User: The target is a META domain-containing protein from Aquimarina.

Target sequence: MGGIRIITIIFATVFMSCHIHAQIDAKLIGKWSLIKIEDSLDTISPPKTANYELIISDTTFSFSVGVNTCGYAAKTIKNTIIGAFAHCTEACCDDKVWKHFEKINYQGDFSLEDDGNTLIIVNQSGKVYLQKID

Starting nanobody, numbered sequentially along the chain: EVQLVESGGGLVQAGGSLRLFCAASGFTFSDYYMAWLRQAPGKRREWVALIANNGNTLYADSVKDRFTISRDNAKNTVSLQMNSLKPEDTAIYFCARQDGPKYDLWGQGTQVTVSS

Folding the sequences together gives this model.
Amino acid sequence: MGGIRIITIIFATVFMSCHIHAQIDAKLIGKWSLIKIEDSLDTISPPKTANYELIISDTTFSFSVGVNTCGYAAKTIKNTIIGAFAHCTEACCDDKVWKHFEKINYQGDFSLEDDGNTLIIVNQSGKVYLQKID
Amino acid sequence: EVQLVESGGGLVQAGGSLRLFCAASGFTFSDYYMAWLRQAPGKRREWVALIANNGNTLYADSVKDRFTISRDNAKNTVSLQMNSLKPEDTAIYFCARQDGPKYDLWGQGTQVTVSS
């Protein structure tokens, strides 16, 4: 009763390569801290007591707004992020959301600078600057 | 008047197809991303599909490869072709205009009911 039990490994590698395209650029994947937004009139930054982090996975952007978390479903095409606003949580008692929260927009043309540690997104709200957090 | 009006909802058997339409008026339609969202009974509203002003599309995983969003900028319409419908697709479907990080204009919704 001797048998070879190696057959299943080969099929896993084929499926891994079939679903990679049309996803978020791998250089964006990770955790980012919102530094500032340059709008049409001014440069604004979130208060340092607030948690405005962006977490990019292979299909979604997730970002915090006070005690709540919001998300985009997203993909990248060349140097452009296309996103659909999906939802925010509705936890109670979120007394103090940054007054410029509605200017947060993580869609648009992006560039990476500082060896991939600075992400700049250009859109209708202006330029959004993020710093990589490892 | 700035508005979105959905149509095309109805009752369909599981495995069937249905096409929803959304007519837009009162704004420069070709400048905006457009989306379909849905709300099932007792559930929160969820995003279904998006089409950018240049025609690029994005779909929720639950509808990918079954639903197709399209737009006609000359007629100011967006449509949703729904194939291989399942009972869990039963919901009120809303057309919405996306403006940056939010949906700032909504239709009244159209009911889709998928019977088993």

Expert: All structures and changes in binding described here are predictions, not measurements.

User: What does D99G do in the binder's CDR3?

Expert: D99 only grazes target Q124. The substitution is predicted to improve binding, and this mutant becomes the working design. The G99 backbone hydrogen-bonds to target N105, and binder K102 gains contact with target F85 while losing its salt bridge to target E102. Glycine's flexibility probably lets the loop settle differently.

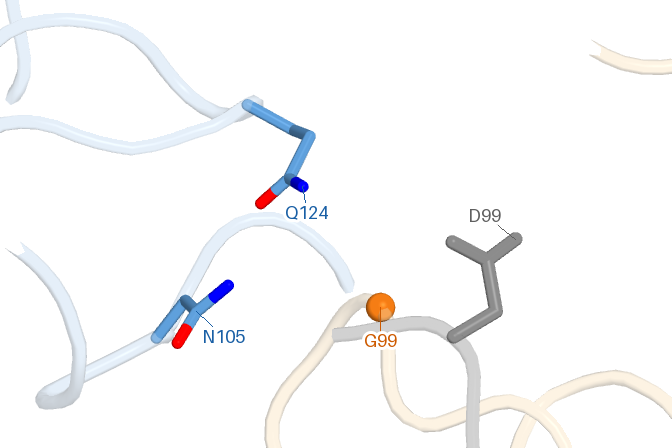
D99G near target N105 and Q124, with the old side chain gray, the new one orange and target residues blue. Only one of the repeated predictions is pictured each time, with dashes for its possible hydrogen bonds; a bond that most other predictions lack is treated as absent in the text.

User: And K102R, in the same loop?

Expert: K102 lies against target C70, F85 and C88 and forms a salt bridge with D94. Predicted binding is essentially unchanged, so lysine stays. Arginine keeps all but the C70 contact, apparently doing much the same job.

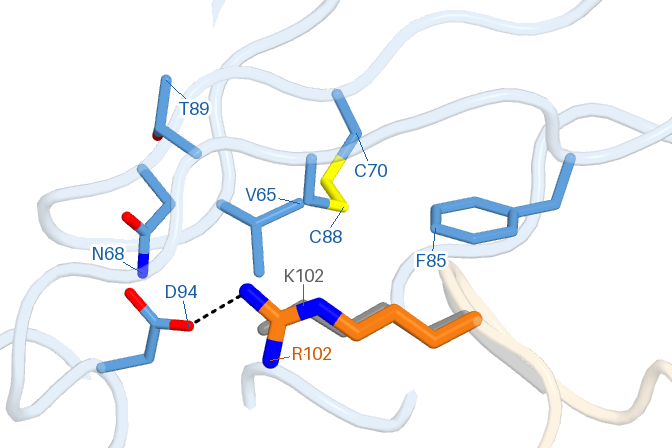
K102R with target C70, F85, C88 and D94.

User: What about G99R?

Expert: G99 bonds through its backbone to target N105. Arginine is predicted to impair binding. It finds no lasting partner, and binder K102 leaves target C88, suggesting that the loop needs glycine's small size or flexibility.

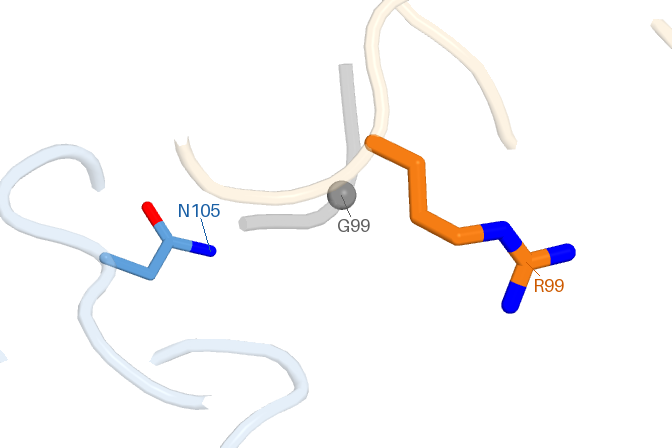
G99R beside target N105.

User: How does Y103D fare?

Expert: Y103, in CDR3, rests against target F85 and hydrogen-bonds to its backbone. This mutant is predicted to impair binding severely. Aspartate makes no stable contact, binder Q98 loses its own bond to F85, and F85 meets binder A35, L37 and L50 instead. A small charged group is probably a poor partner for that aromatic ring.

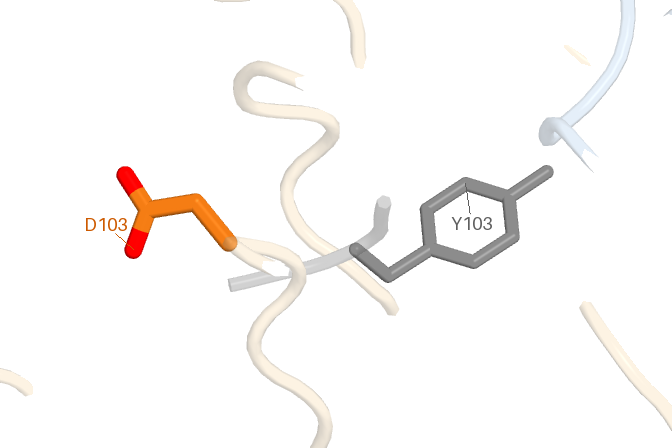
Y103D, with the old binder laid onto the new pose and no target residue close enough to draw.

User: What does D31R do in CDR1?

Expert: D31 just brushes target Q124. The charge reversal leaves predicted binding about the same and is not kept. R31 makes a backbone hydrogen bond to Q124, which seems to add little.

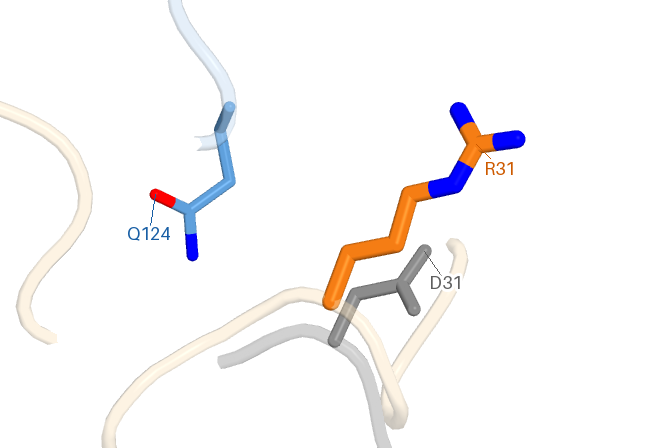
D31R beside target Q124.

User: And D31P?

Expert: It replaces the same faint contact with target Q124. No real change in binding is predicted, so D31 remains. Proline rests against Q124, and the position appears tolerant of very different side chains.

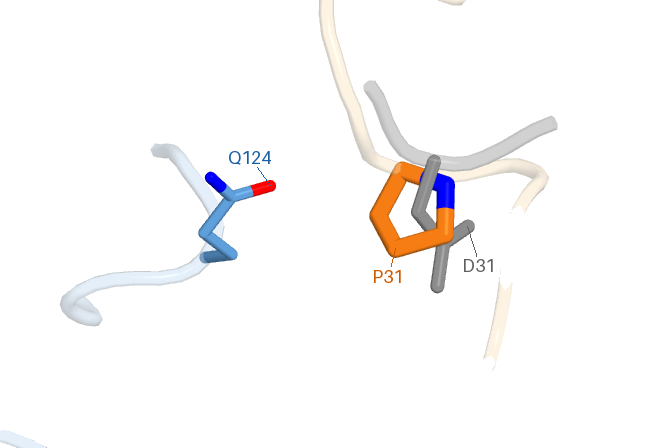
D31P beside target Q124.

User: What happens with Y32F, Y33M, N54Y and Q98L together?

Expert: In CDR1, Y32 contacts target Q124, while Y33 bonds to the I81 backbone and touches I82 and Q107. N54, in CDR2, skims target T80. Q98, in CDR3, hydrogen-bonds to target Q107 and the backbones of G83 and F85. The set is predicted to impair binding greatly, and the mutant cannot be placed reliably on the target. Leucine cannot supply glutamine's side-chain bonds, but no single substitution can be blamed.

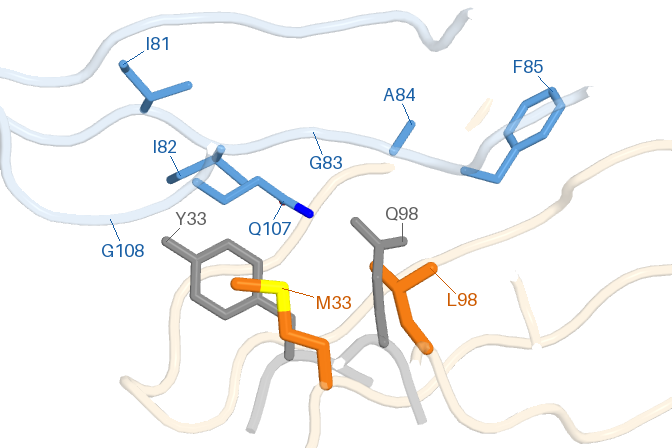
Y33M and Q98L with target I81 through F85 and Q107.

User: And Y32R, Y33R, L50F and L58R?

Expert: The tyrosines make the contacts just described. In CDR2, L50 sits against target A84, and L58 against A73 and K75. This combination is also predicted to impair binding severely, leaving the binder's position uncertain. Added bulk and charge may suit this largely nonpolar surface poorly, though the individual effects are unresolved.

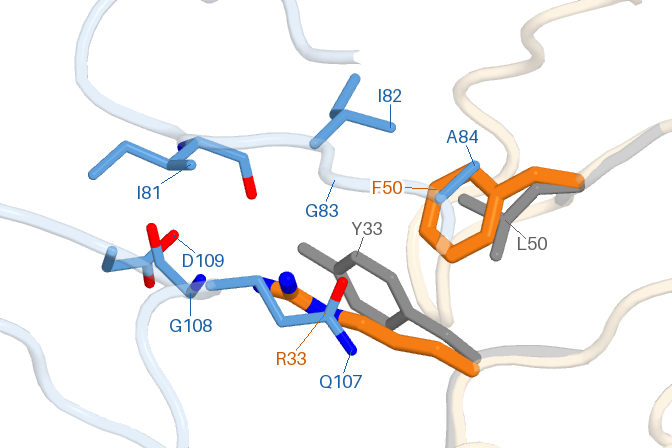
Y33R and L50F laid onto the earlier design's pose, near target I81, I82, A84 and Q107.

User: What about Y33H alone?

Expert: Y33 bonds to the backbone of target I81 and leans on I82 and Q107. Histidine is predicted to improve binding and joins the working design. It only grazes I82, G83 and Q107, but binder A52 and L58 now reach I82, and L58 also meets A74. The smaller ring may let CDR2 sit closer, although CDR3 loses some contacts.

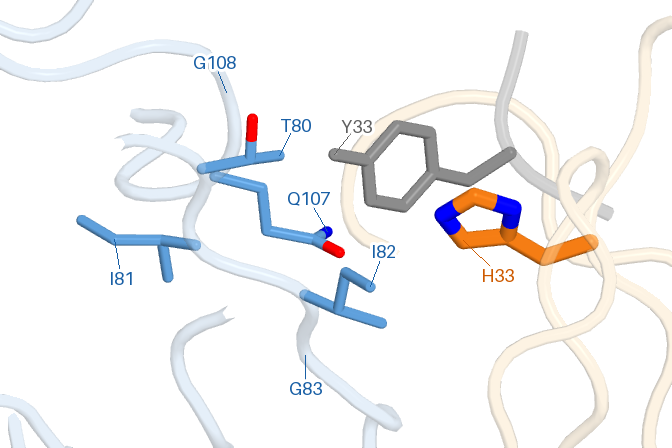
Y33H with target I81, I82, G83 and Q107.

User: How does K102R do in this background?

Expert: K102 now contacts only target F85. This time the substitution is predicted to impair binding. Arginine trades F85 for C88 and a salt bridge with D94, suggesting that the charge pair does not make up for leaving the ring.

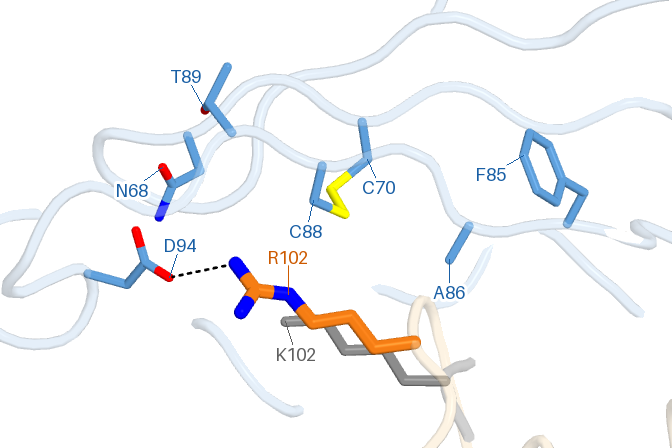
K102R with target F85, C88 and D94.

User: And N54K?

Expert: N54 lightly touches target I82. Lysine is predicted to impair binding, so it is dropped. It holds no target contact, and binder L58 loses G83 and A84, perhaps because CDR2 shifts.

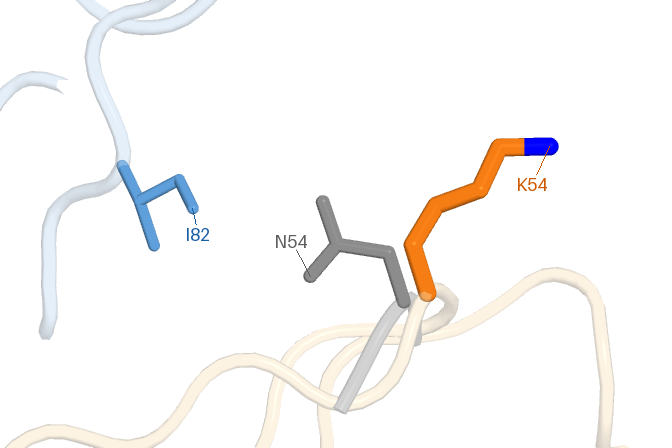
N54K beside target I82.

User: What about combining D31S, N54T, N56E and L58I?

Expert: D31 now has no stable contact, and N54 skims target I82. In CDR2, N56 rests on target I77 and I82, while L58 covers A74, K75, I82, G83 and A84. Together the substitutions are predicted to improve binding, and all enter the working design. S31 and T54 have no steady partners, E56 keeps both isoleucines, and I58 gains A73 while leaving G83 and A84. Branched isoleucine may fit this patch better, but its share cannot be separated.

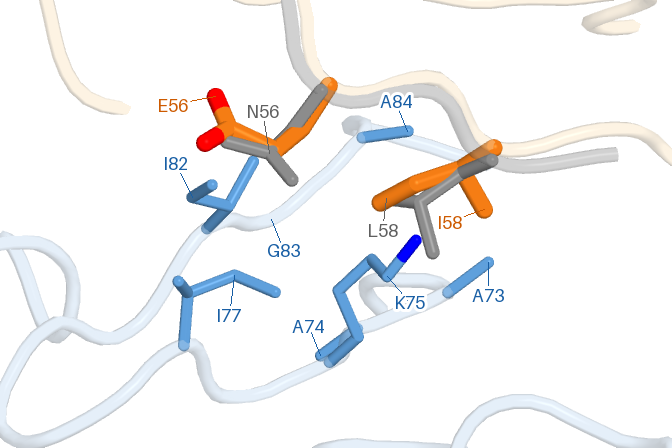
L58I and N56E with target A73, A74, K75, I77 and I82.

User: What do H33A, A52G, G99S and P101A do together?

Expert: H33 grazes target I82, G83 and Q107, A52 contacts I82, and G99 now just brushes Q124. P101, in CDR3, touches target N105 and bonds through its backbone to Y72. The mutant is predicted to impair binding sharply. A33, G52 and S99 make no lasting contact, and A101 moves to target F63 and F85. Binder I58 loses I82, and K102 swaps F85 for a salt bridge with target E102. Lost packing and an altered loop shape could both contribute.

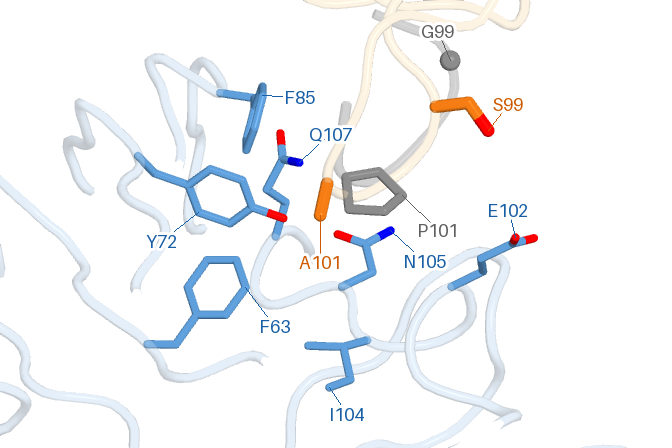
P101A and G99S with target F63, Y72, F85 and N105.

User: What about P101D alone?

Expert: P101 has its backbone bond to target Y72 and its contact with N105. Aspartate is predicted to impair binding greatly. It touches Y72 without that bond, and binder K102 loses target F85. Proline's rigid ring probably holds the loop in shape.

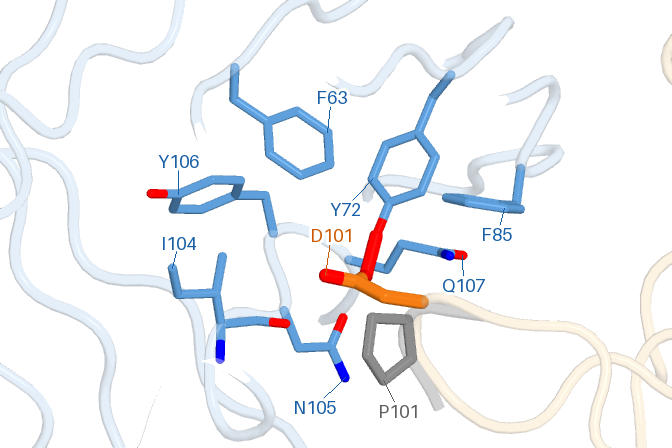
P101D with target Y72, F85 and N105.

User: And P101R?

Expert: This replaces the same proline beside target Y72 and N105. It too is predicted to impair binding severely. Arginine reaches target F63 and bonds to the E102 backbone instead. With both charges disfavored, proline's shape or nonpolar character likely matters.

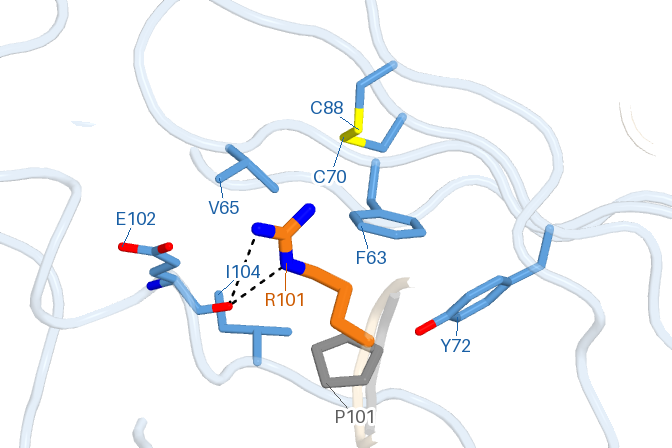
P101R with target F63, Y72 and E102.

User: How about H33Y, E56D, I58L and G99E?

Expert: H33 skims target I82, G83 and Q107, and G99 skims Q124. E56 contacts target I77 and I82, and I58 covers A73, A74, K75 and I82. The set is predicted to impair binding markedly. Y33, D56 and L58 all touch I82, and E99 grazes Q124, but binder P101 loses Y72 and N105, and K102 loses F85. Giving up G99 may disturb CDR3, though this mutant does not isolate that.

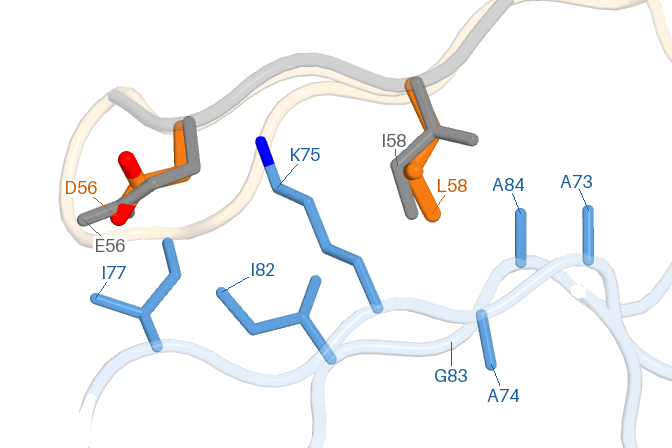
I58L and E56D with target A73, A74, K75, I77 and I82.

User: What does Y103N do?

Expert: Y103 lies against target F85 and bonds to its backbone. Asparagine is predicted to impair binding greatly. It still touches F85 but loses the hydrogen bond. As with aspartate, a short side chain probably cannot match tyrosine's reach and ring surface.

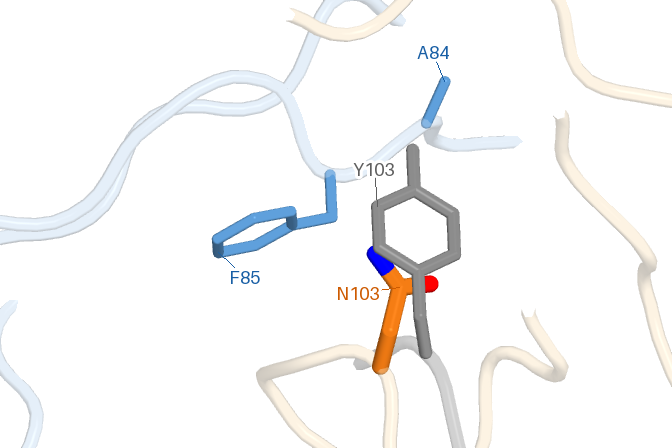
Y103N with target A84 and F85.

User: And Q98W?

Expert: Q98 hydrogen-bonds to target Q107 and the G83 and F85 backbones. Tryptophan is predicted to impair binding severely, and no dependable placement emerges. Its bulky ring likely cannot fit there or reproduce the amide's bonds.

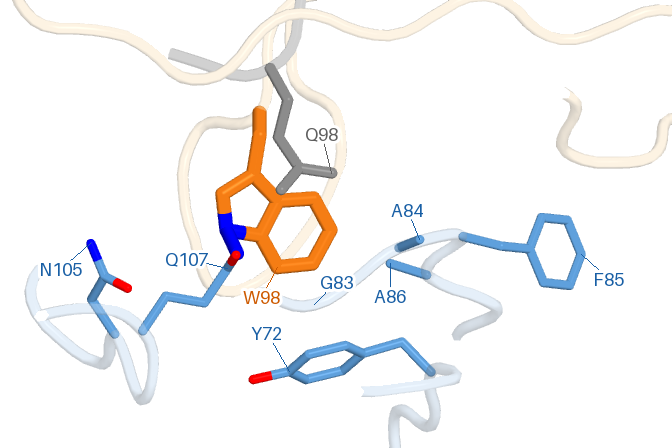
Q98W with target G83, F85 and Q107.

User: Which design comes out best overall?

Expert: The working design carrying D31S, Y33H, N54T, N56E, L58I and D99G. It is predicted to bind far better than the start, with a confidently modelled interface.

Its sequence: EVQLVESGGGLVQAGGSLRLFCAASGFTFSSYHMAWLRQAPGKRREWVALIANTGETIYADSVKDRFTISRDNAKNTVSLQMNSLKPEDTAIYFCARQGGPKYDLWGQGTQVTVSS

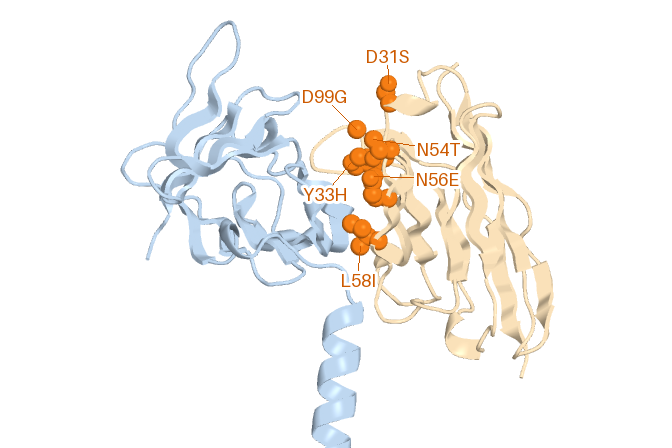
The final complex, with the target pale blue, the binder pale orange and side chains that differ from the start as orange spheres.

User: What does this target want from a binder?

Expert: The predictions favor a CDR3 that bonds to exposed target backbone and covers F85. That means glutamine at binder position 98 for target G83, F85 and Q107, proline at 101 beside Y72 and N105, and tyrosine at 103 with lysine at 102 against F85. Glycine is favored at 99, and the G100 backbone bonds to target Q107.

Alongside, binder W47, L50, A52 and I58 give nonpolar cover to target A73, A74, I82 and A84. Binder E56 rests on target I77 and I82, T57 bonds to K75, and framework R44 pairs with E90, though none of these is tested alone. Histidine is favored over tyrosine at binder position 33, while 31 appears permissive.

The predictions argue against a bulky ring at 98, arginine at 99, either charge at 101, short polar residues at 103, lysine at 54, and trading contact with target F85 for a salt bridge.